Scientist: The target is a protein from the Patescibacteria group with an SNase domain and a nucleic acid-binding-like OB-fold.

Target sequence: MPKTKITEVIDGDTIKGPRKTFIRLAGVDAPEMGTKGGAAAKNELKDMVLGKTVSYTEDAISYGRIVGEVKLGSKSVNREMKKFVKKI

Starting antibody Fv: VH: EVQLVESGGGLVQPGGSLRLSCAASGFTFSDYAMHWVRQAPGKGLEWVASIAPKSGTTSYADSVKGRFTISADTSKNTAYLQMNSLRAEDTAVYYCARARDLYLESLSPPGWFAYWGQGTLVTVSS VL: DIQMTQSPSSLSASVGDRVTITCRASQSSKSPVAWYQQKPGKAPKLLIYSNTTLLSGVPSRFSGSRSGTDFTLTISSLQPEDFATYYCQQGDSLKNLWTFGQGTKVEIK

Predicted structure:
């Protein structure tokens, strides 16, 4: 399972690593940036993964992004973000 | 609220020209790819053209290459489809649509058309 | 050029039925698909993108999956408002091309 350090959080469902590595969280439909919920979702994902090394699957490639499942240790980032998005 | 409003459809003779407009509101226009999708009467959906307004990157279906031009004016939050050398088979409802995901510089313009206008009818007939 | 072939072209079903629509890509790739619902006289509505991701506001009875070049939309318990035409769509991110399947009409039995 590939790993990457997260150098930037783009929005509530997209993260970035080195060398133009973009990962979109499969199954997560975060509110758009520019909305109240969008900023909240981005900040939650940022608090969870920024500066940390995650493992990920490559379920698909979409517009140069990896679409996949992201884990921090045994913790599913996708599941946590899906729960968070439902609450907001 | 994201809104897309098409205009400019109508009746035109074969060989004629028509310009469609898609006025956009409720989002930062330059951050998203815009698309035109058409549907002939009683038929399925056919993608026509796409533009990323920030970079000016465009793409076209083979059926319209050389005849149609997609463009955008970010100062007016409007995408355009200039249609030249029109044919009977271009008769359709033309929808504009916005991509679901942000356009990320240096990547391909995204699709998955999350927002659609109501469409504008173009009829090409003698 | 990727062709998307939907099956079936039409189907009849009753409220409460489980409905499965399949889209087959002509070439193997990592490109994902989206699914749209369209009712007469209306613009299409995005339901699912990236194979499995439900757009916010779409009921959880809709789900998507992939097996090789076969992509599937499932409605677990058909509701009256689900009678519509459904389209799959695949894009080739390297070529910036978008291909729709021909559609599947879901009708009342």
């Amino acid at each position: 399972m590939p790993k990457t350090k997260i150098t930037e959080v783009i929005d509530g469902d997209t993260i970035k690593g080195p060398r133009k590595t973009f990962i979109r969280l499969a199954g997560v439909d975060a509110p758009e940036m520019g909305t109240k919920g969008g900023a909240a979702a981005k900040n939650e994902l940022k608090d969870m993964v920024l500066g940390k090394t995650v493992s990920y699957t490559e379920d698909a490639i979409s517009y140069g992004r990896i679409v996949g499942e992201v884990k921090l240790g045994s913790k599913s980032v996708n599941r946590e973000m899906k729960k968070f998005v439902k609450k907001i | 609220e994201v809104q897309l409003v098409e205009s400019g459809g109508g009746l035109v003779q074969p060989g004629g020209s028509l310009r469609l407009s898609c006025a956009a509101s409720g989002f930062t226009f330059s951050d998203y790819a815009m698309h035109w999708v058409r549907q002939a009467p009683g038929k399925g959906l056919e993608w026509v053209a796409s533009i990323a307004p920030k970079s000016g990157t465009t793409s076209y279906a083979d059926s319209v290459k050389g005849r149609f031009t997609i463009s955008a004016d970010t100062s007016k939050n409007t995408a355009y489809l200039q249609m030249n050398s029109l044919r009977a088979e271009d008769t359709a409802v033309y929808y504009c649509a916005r991509a679901r995901d942000l356009y990320l510089e240096s990547l391909s313009p995204p699709g998955w058309f999350a927002y659609w206008g109501q469409g504008t009818l173009v009829t090409v007939s003698s | 050029d990727i062709q998307m072939t939907q099956s079936p072209s039409s189907l009849s079903a009753s409220v409460g039925d489980r409905v499965t629509i399949t889209c087959r890509a002509s070439q193997s790739s990592k490109s994902p698909v989206a699914w749209y619902q369209q009712k007469p006289g209306k613009a299409p509505k995005l339901l699912i993108y990236s194979n499995t991701t439900l757009l916010s506001g779409v009921p959880s009875r809709f789900s998507g999956s992939r097996s090789g070049t076969d992509f599937t939309l499932t409605i677990s318990s058909l509701q009256p408002e689900d009678f519509a035409t459904y389209y799959c769509q695949q894009g080739d991110s390297l070529k910036n091309l978008w291909t729709f399947g021909q559609g599947t009409k879901v009708e009342i039995k």

Colleague: Every structure and change in binding here is a computational prediction, not a measurement.

Scientist: Numbering each chain sequentially, with H: and L: for the heavy and light chains and no prefix for the target, what does H:p.Tyr32Asp/H:p.Arg100Lys do?

Colleague: It brings a large predicted loss. H:Arg100 in CDR-H3 forms salt bridges with Asp13 and Asp29 and hydrogen-bonds to the Ala30 backbone, while H:Tyr32 in CDR-H1 only grazes Glu32. The variant cannot be placed reliably. Lysine may fail to span arginine's partners, and aspartate may repel Glu32, but their effects cannot be separated.

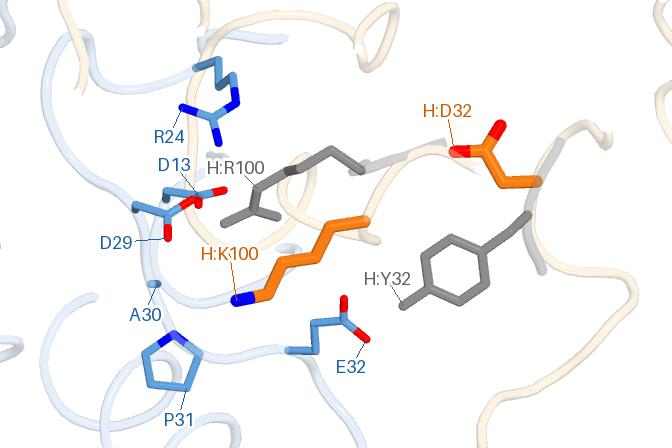
H:p.Tyr32Asp/H:p.Arg100Lys is laid onto the earlier pose, with old side chains gray, new ones orange, and target residues including Asp13, Asp29 and Glu32 blue. These views use one predicted model apiece and draw its polar contacts as dashes; the discussion ignores those that don't recur across predictions.

Scientist: What about H:p.Ser108Phe in CDR-H3?

Colleague: The predicted effect is negative. The serine rests against Tyr63, and with phenylalanine no dependable binding arrangement emerges. Aromatic rings can stack, but there may be too little room here.

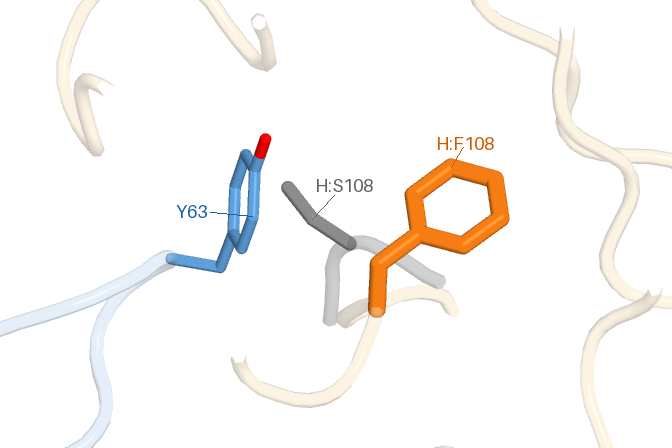
H:p.Ser108Phe is shown with target Tyr63.

Scientist: How does H:p.Tyr32Phe/H:p.Arg100Ser/H:p.Tyr115Phe/L:p.Pro32Ser fare?

Colleague: It is predicted to be strongly deleterious, and its placement is uncertain. Serine cannot reproduce the salt bridges of H:Arg100, and phenylalanine lacks the hydroxyl of H:Tyr115, which hydrogen-bonds to Glu32. The other edits alter a marginal contact with Glu32 and CDR-L1's packing against Ala60 and Ser62. Losing the arginine is a plausible cause, though it is not isolated.

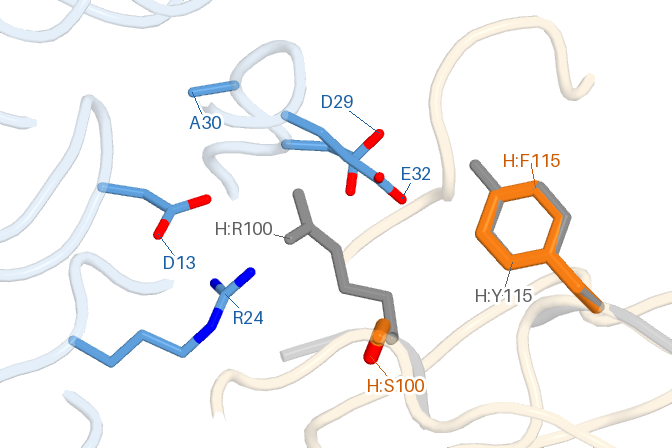
H:p.Arg100Ser/H:p.Tyr115Phe is overlaid on the earlier pose near target Asp13, Arg24, Asp29, Ala30 and Glu32.

Scientist: And H:p.Tyr32Gly/H:p.Pro110Tyr?

Colleague: That design shows a large predicted loss. H:Pro110 in CDR-H3 lies against Tyr63, and the variant has no trustworthy pose. Replacing a rigid proline with a bulky ring could reshape the loop, while glycine could loosen CDR-H1.

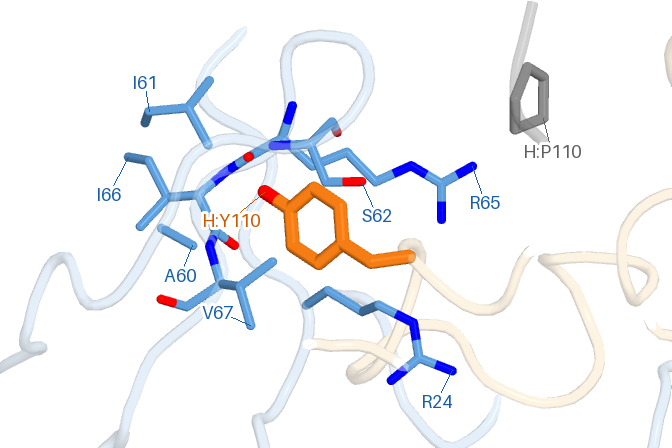
H:p.Pro110Tyr is laid onto the earlier pose among target residues including Arg24, Ser62, Arg65 and Val67.

Scientist: What happens with H:p.Arg98Ile/H:p.Ser108Ile?

Colleague: The predicted effect is strongly negative. Isoleucine cannot replace the salt bridge from H:Arg98 in CDR-H3 to Glu32, and at H:108 its branching may crowd Tyr63. Both ideas rest on the old contacts, since the new interface is unresolved.

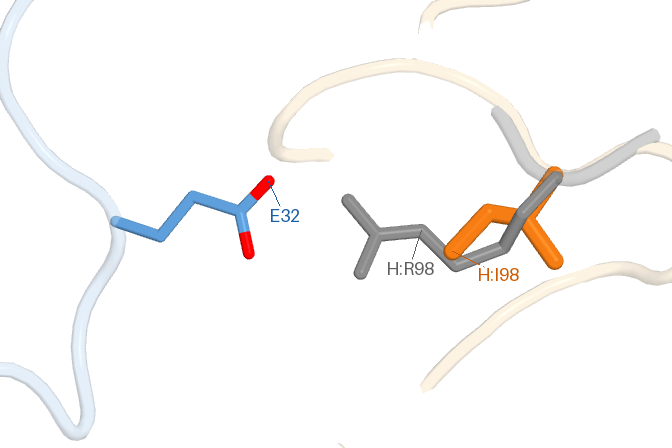
H:p.Arg98Ile is superimposed on the earlier pose beside target Glu32.

Scientist: What does H:p.Leu104Ile do?

Colleague: It is predicted to be beneficial and enters the working design. Both isomers sit in CDR-H3 against Phe22 and Arg65, whose ring and long side chain suit a hydrophobic partner. Elsewhere, L:Lys30 picks up packing with Ala60, and H:Tyr115 loses its packing with Glu32. These small shifts do not clearly explain the gain.

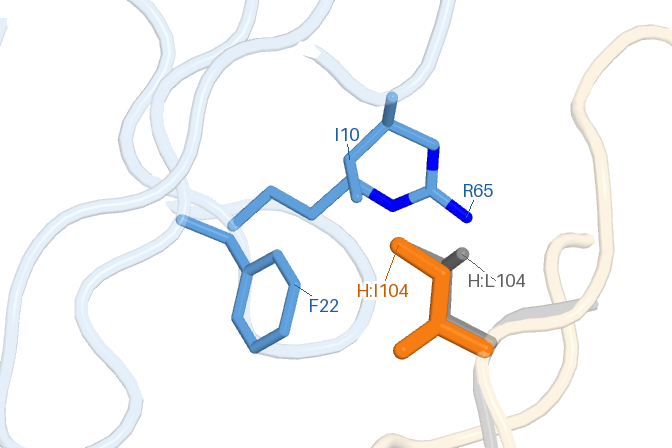
H:p.Leu104Ile is shown with target Ile10, Phe22 and Arg65.

Scientist: How about H:p.Ser106Asp/H:p.Pro110Ser?

Colleague: A large loss is predicted, with no reliable placement. H:Ser106 in CDR-H3 only brushes Lys20 and Phe22. Aspartate might pair with the lysine, but its charge could sit poorly by the ring, and removing H:Pro110 might relax the loop. Either edit could be responsible.

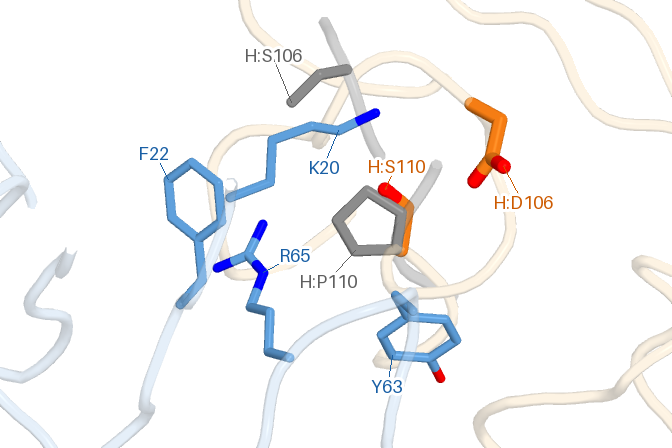
H:p.Ser106Asp/H:p.Pro110Ser is overlaid on the earlier pose with target Lys20, Phe22, Tyr63 and Arg65.

Scientist: What comes of L:p.Pro32Ala/L:p.Trp98Met?

Colleague: A large predicted gain, and both edits join the working design. Where proline leaned on Ala60 and Ser62, L:Ala32 makes a backbone-to-backbone hydrogen bond with Ile61, in a target strand. Alanine has the amide hydrogen that proline lacks, which may permit this pairing. In CDR-L3, the slimmer methionine keeps tryptophan's contact with Tyr63. H:Trp112 also gains a hydrogen bond to Ser62, H:Leu107 meets Arg65, and H:Tyr115 settles against Glu32 again. The backbone bond is an attractive explanation, but the credit belongs to the pair.

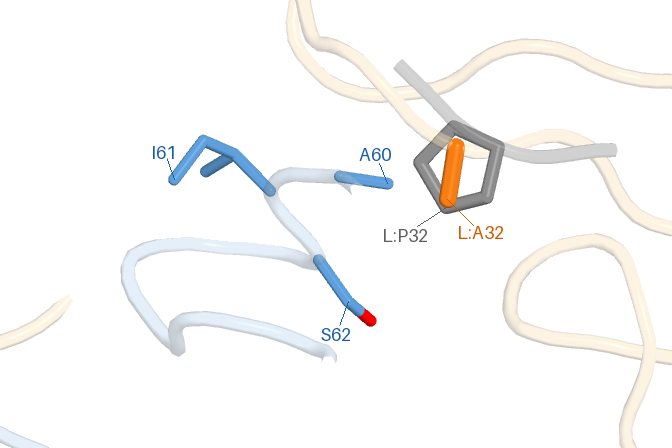
L:p.Pro32Ala is shown beside target Ala60, Ile61 and Ser62.

Scientist: And L:p.Ser50Arg in CDR-L2?

Colleague: It is predicted to be strongly deleterious. Serine hydrogen-bonds to Ser62 and touches Val67. Arginine keeps the Val67 contact and reaches Asp13 for a salt bridge, but gives up the Ser62 bond and presses against the positively charged Arg24. Framework residue L:Tyr49 also loses its hydrogen bond and packing with Arg24. Repulsion and crowding probably outweigh the new bridge.

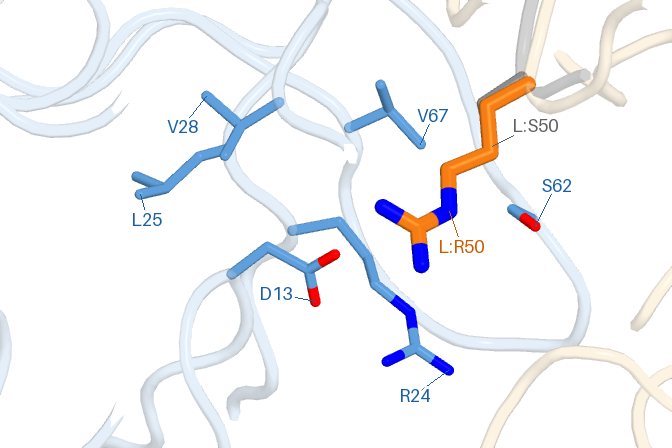
L:p.Ser50Arg is shown among target residues including Asp13, Arg24, Ser62 and Val67.

Scientist: What is the effect of L:p.Lys30Arg in CDR-L1?

Colleague: It is predicted to be neutral and is not kept. Arginine retains the backbone hydrogen bond with Ile61 and adds a salt bridge to Glu58, but loses lysine's packing against Ile61. The changes may offset each other.

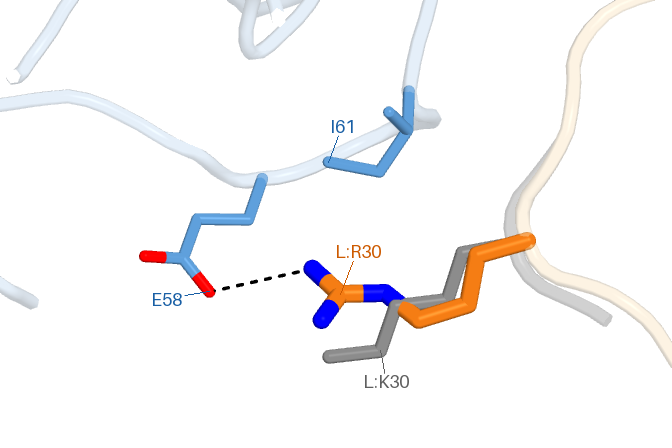
L:p.Lys30Arg is shown with target Glu58 and Ile61.

Scientist: What about L:p.Lys30Arg/L:p.Ser93Asp?

Colleague: Essentially no change is predicted, so the working design stands. Here arginine bridges to Glu58 while keeping its Ile61 contacts. L:Ser93 in CDR-L3 had no stable partner, whereas aspartate hydrogen-bonds to the backbone of Tyr63 and Gly64 and rests on Tyr63. The cost of stripping water from charged groups may cancel what these contacts offer.

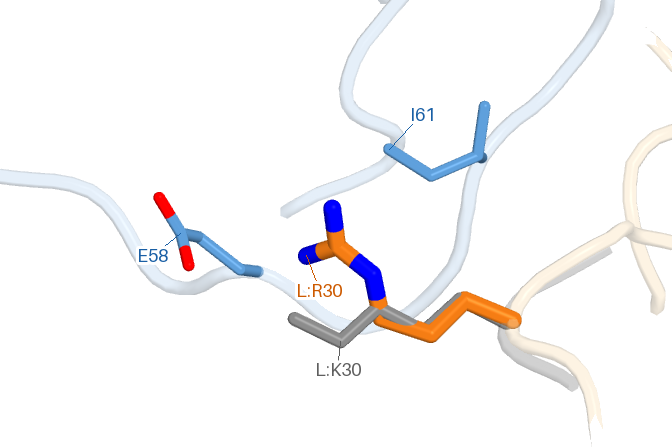
L:p.Lys30Arg appears beside target Glu58 and Ile61.

Scientist: How does H:p.Pro109Ile/H:p.Trp112Pro/L:p.Lys30Arg/L:p.Ser93Asp fare?

Colleague: The predicted effect is positive, and all four edits carry forward. The light-chain pair makes the contacts just described. In CDR-H3, H:109 only skims Tyr63 before and after, while H:Pro112 gives up tryptophan's Ser62 hydrogen bond and most of its Tyr63 contact. H:Asp101 gains a salt bridge with Arg65 and L:Ala32 packs against Ser62, although L:Ser50 loses its bond there. Since the light-chain pair alone was neutral, the heavy-chain edits seem to matter, perhaps by reshaping the loop, either independently or together with that pair.

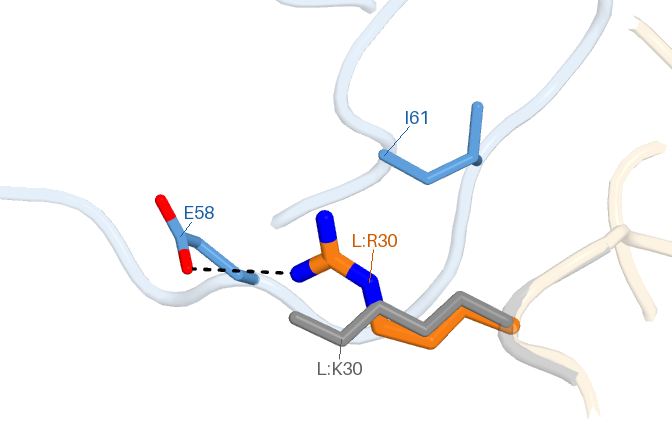
L:p.Lys30Arg is drawn with target Glu58 and Ile61.

Scientist: What does L:p.Gly91Phe do in CDR-L3?

Colleague: The prediction is neutral, and glycine stays. The ring turns a faint contact with Tyr63 into real packing. H:Asp101 moves away from Asp13 and against Arg65, while H:Tyr32 replaces H:Tyr115 in packing against Glu32. The contacts do not reveal why this yields no gain.

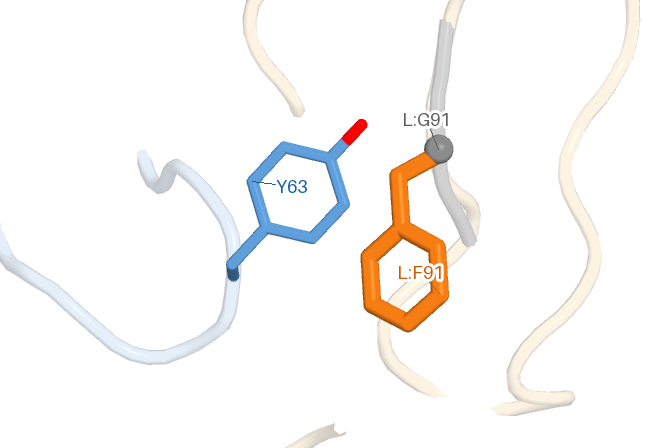
L:p.Gly91Phe is shown with target Tyr63.

Scientist: And H:p.Arg98Asn?

Colleague: That edit alone causes a large predicted loss. The salt bridge to Glu32 disappears, and the shorter, uncharged asparagine finds no lasting partner. Also lost are the H:Tyr115 hydrogen bond to Glu32, the H:Asp101 bridge to Arg65 and the L:Ala32 packing against Ser62. This suggests that arginine both pairs with Glu32 and steadies the wider interface.

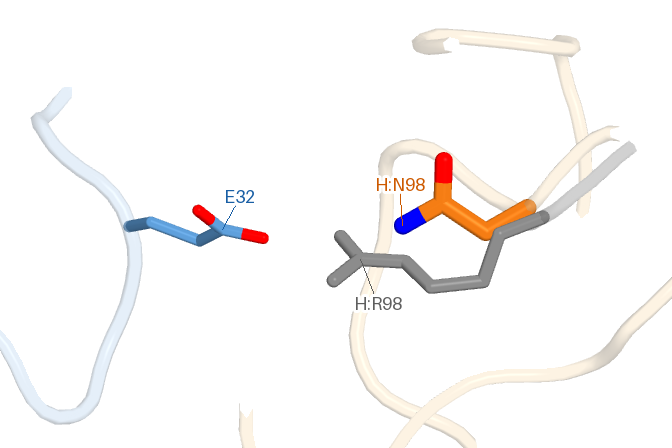
H:p.Arg98Asn is shown beside target Glu32.

Scientist: What happens with H:p.Asp101Glu/H:p.Pro110Glu/L:p.Leu55Val/L:p.Gly91Phe?

Colleague: The design is predicted to be deleterious. H:Asp101 in CDR-H3 bridges Arg24 and Arg65 despite lying near Asp13. The longer glutamate keeps the Arg24 bridge, merely packs against Arg65 and Tyr63, and sits near both Asp11 and Asp13. H:110 and, in CDR-L2, L:55 remain peripheral, while L:Phe91 contacts Ile61 and Ser62. Packing elsewhere is both gained and lost. Poorer charge matching is plausible, but no edit can be singled out.

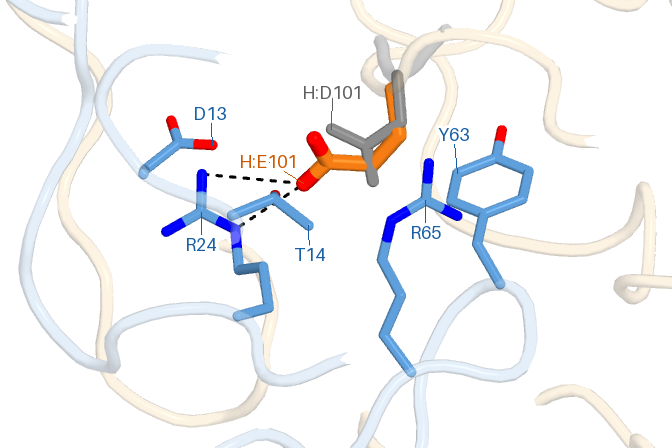
H:p.Asp101Glu is shown with target Asp13, Thr14, Arg24, Tyr63 and Arg65.

Scientist: What about the reversal, H:p.Ile104Leu?

Colleague: It is predicted to be neutral, so isoleucine remains. Either residue rests on Phe22, and with leucine H:Asp101 adds packing against Arg65 and L:Asp93 against Ile61. Isoleucine's earlier advantage apparently depends on the surrounding sequence.

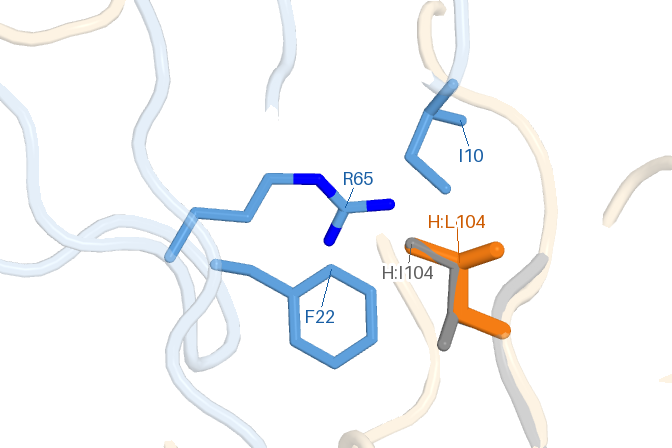
H:p.Ile104Leu is shown with target Ile10, Phe22 and Arg65.

Scientist: Which design is best overall?

Colleague: The one carrying H:p.Leu104Ile/H:p.Pro109Ile/H:p.Trp112Pro/L:p.Lys30Arg/L:p.Pro32Ala/L:p.Ser93Asp/L:p.Trp98Met. It shows a large predicted gain over the start, with a confidently modelled interface.

Its sequence: VH: EVQLVESGGGLVQPGGSLRLSCAASGFTFSDYAMHWVRQAPGKGLEWVASIAPKSGTTSYADSVKGRFTISADTSKNTAYLQMNSLRAEDTAVYYCARARDLYIESLSIPGPFAYWGQGTLVTVSS VL: DIQMTQSPSSLSASVGDRVTITCRASQSSRSAVAWYQQKPGKAPKLLIYSNTTLLSGVPSRFSGSRSGTDFTLTISSLQPEDFATYYCQQGDDLKNLMTFGQGTKVEIK

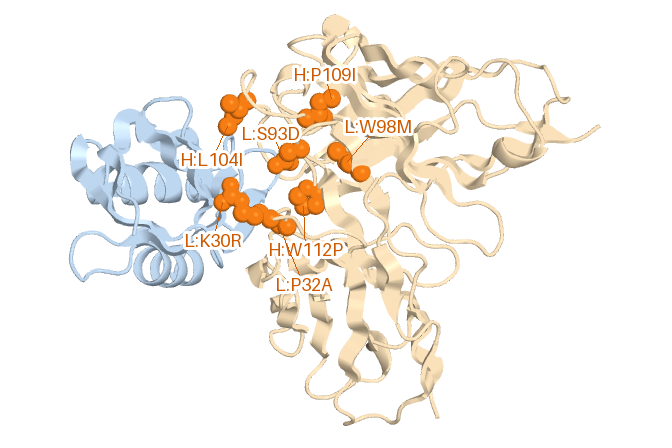
The whole final complex is shown with the target pale blue, the binder pale orange, and side chains that differ from the start as orange spheres.

Scientist: So what does this target want from a binder?

Colleague: The predictions favor a CDR-H3 that matches its mixed charges: arginine at H:98 for Glu32, arginine at H:100 for Asp13 and Asp29, and aspartate at H:101 for Arg24 and Arg65. Of these, only H:98 is tested alone. H:Tyr115 adds a hydrogen bond to Glu32, and Phe22 takes aliphatic partners, namely H:Leu107 and either leucine or isoleucine at H:104.

In the light chain, they favor backbone pairing with Ile61 through L:30 and L:32, with alanine at L:32 accompanied by methionine at L:98. The polar L:Tyr49, L:Thr53 and L:Ser56 hold the region around Arg24, Gly27 and Asp29.

They disfavor removing the CDR-H3 arginines, adding bulk at H:108, or placing a long positive side chain at L:50 beside Arg24. Every design replacing H:Pro110 also loses ground, though always alongside other edits. Extra contacts with Glu58 or Tyr63 do not by themselves ensure a predicted gain.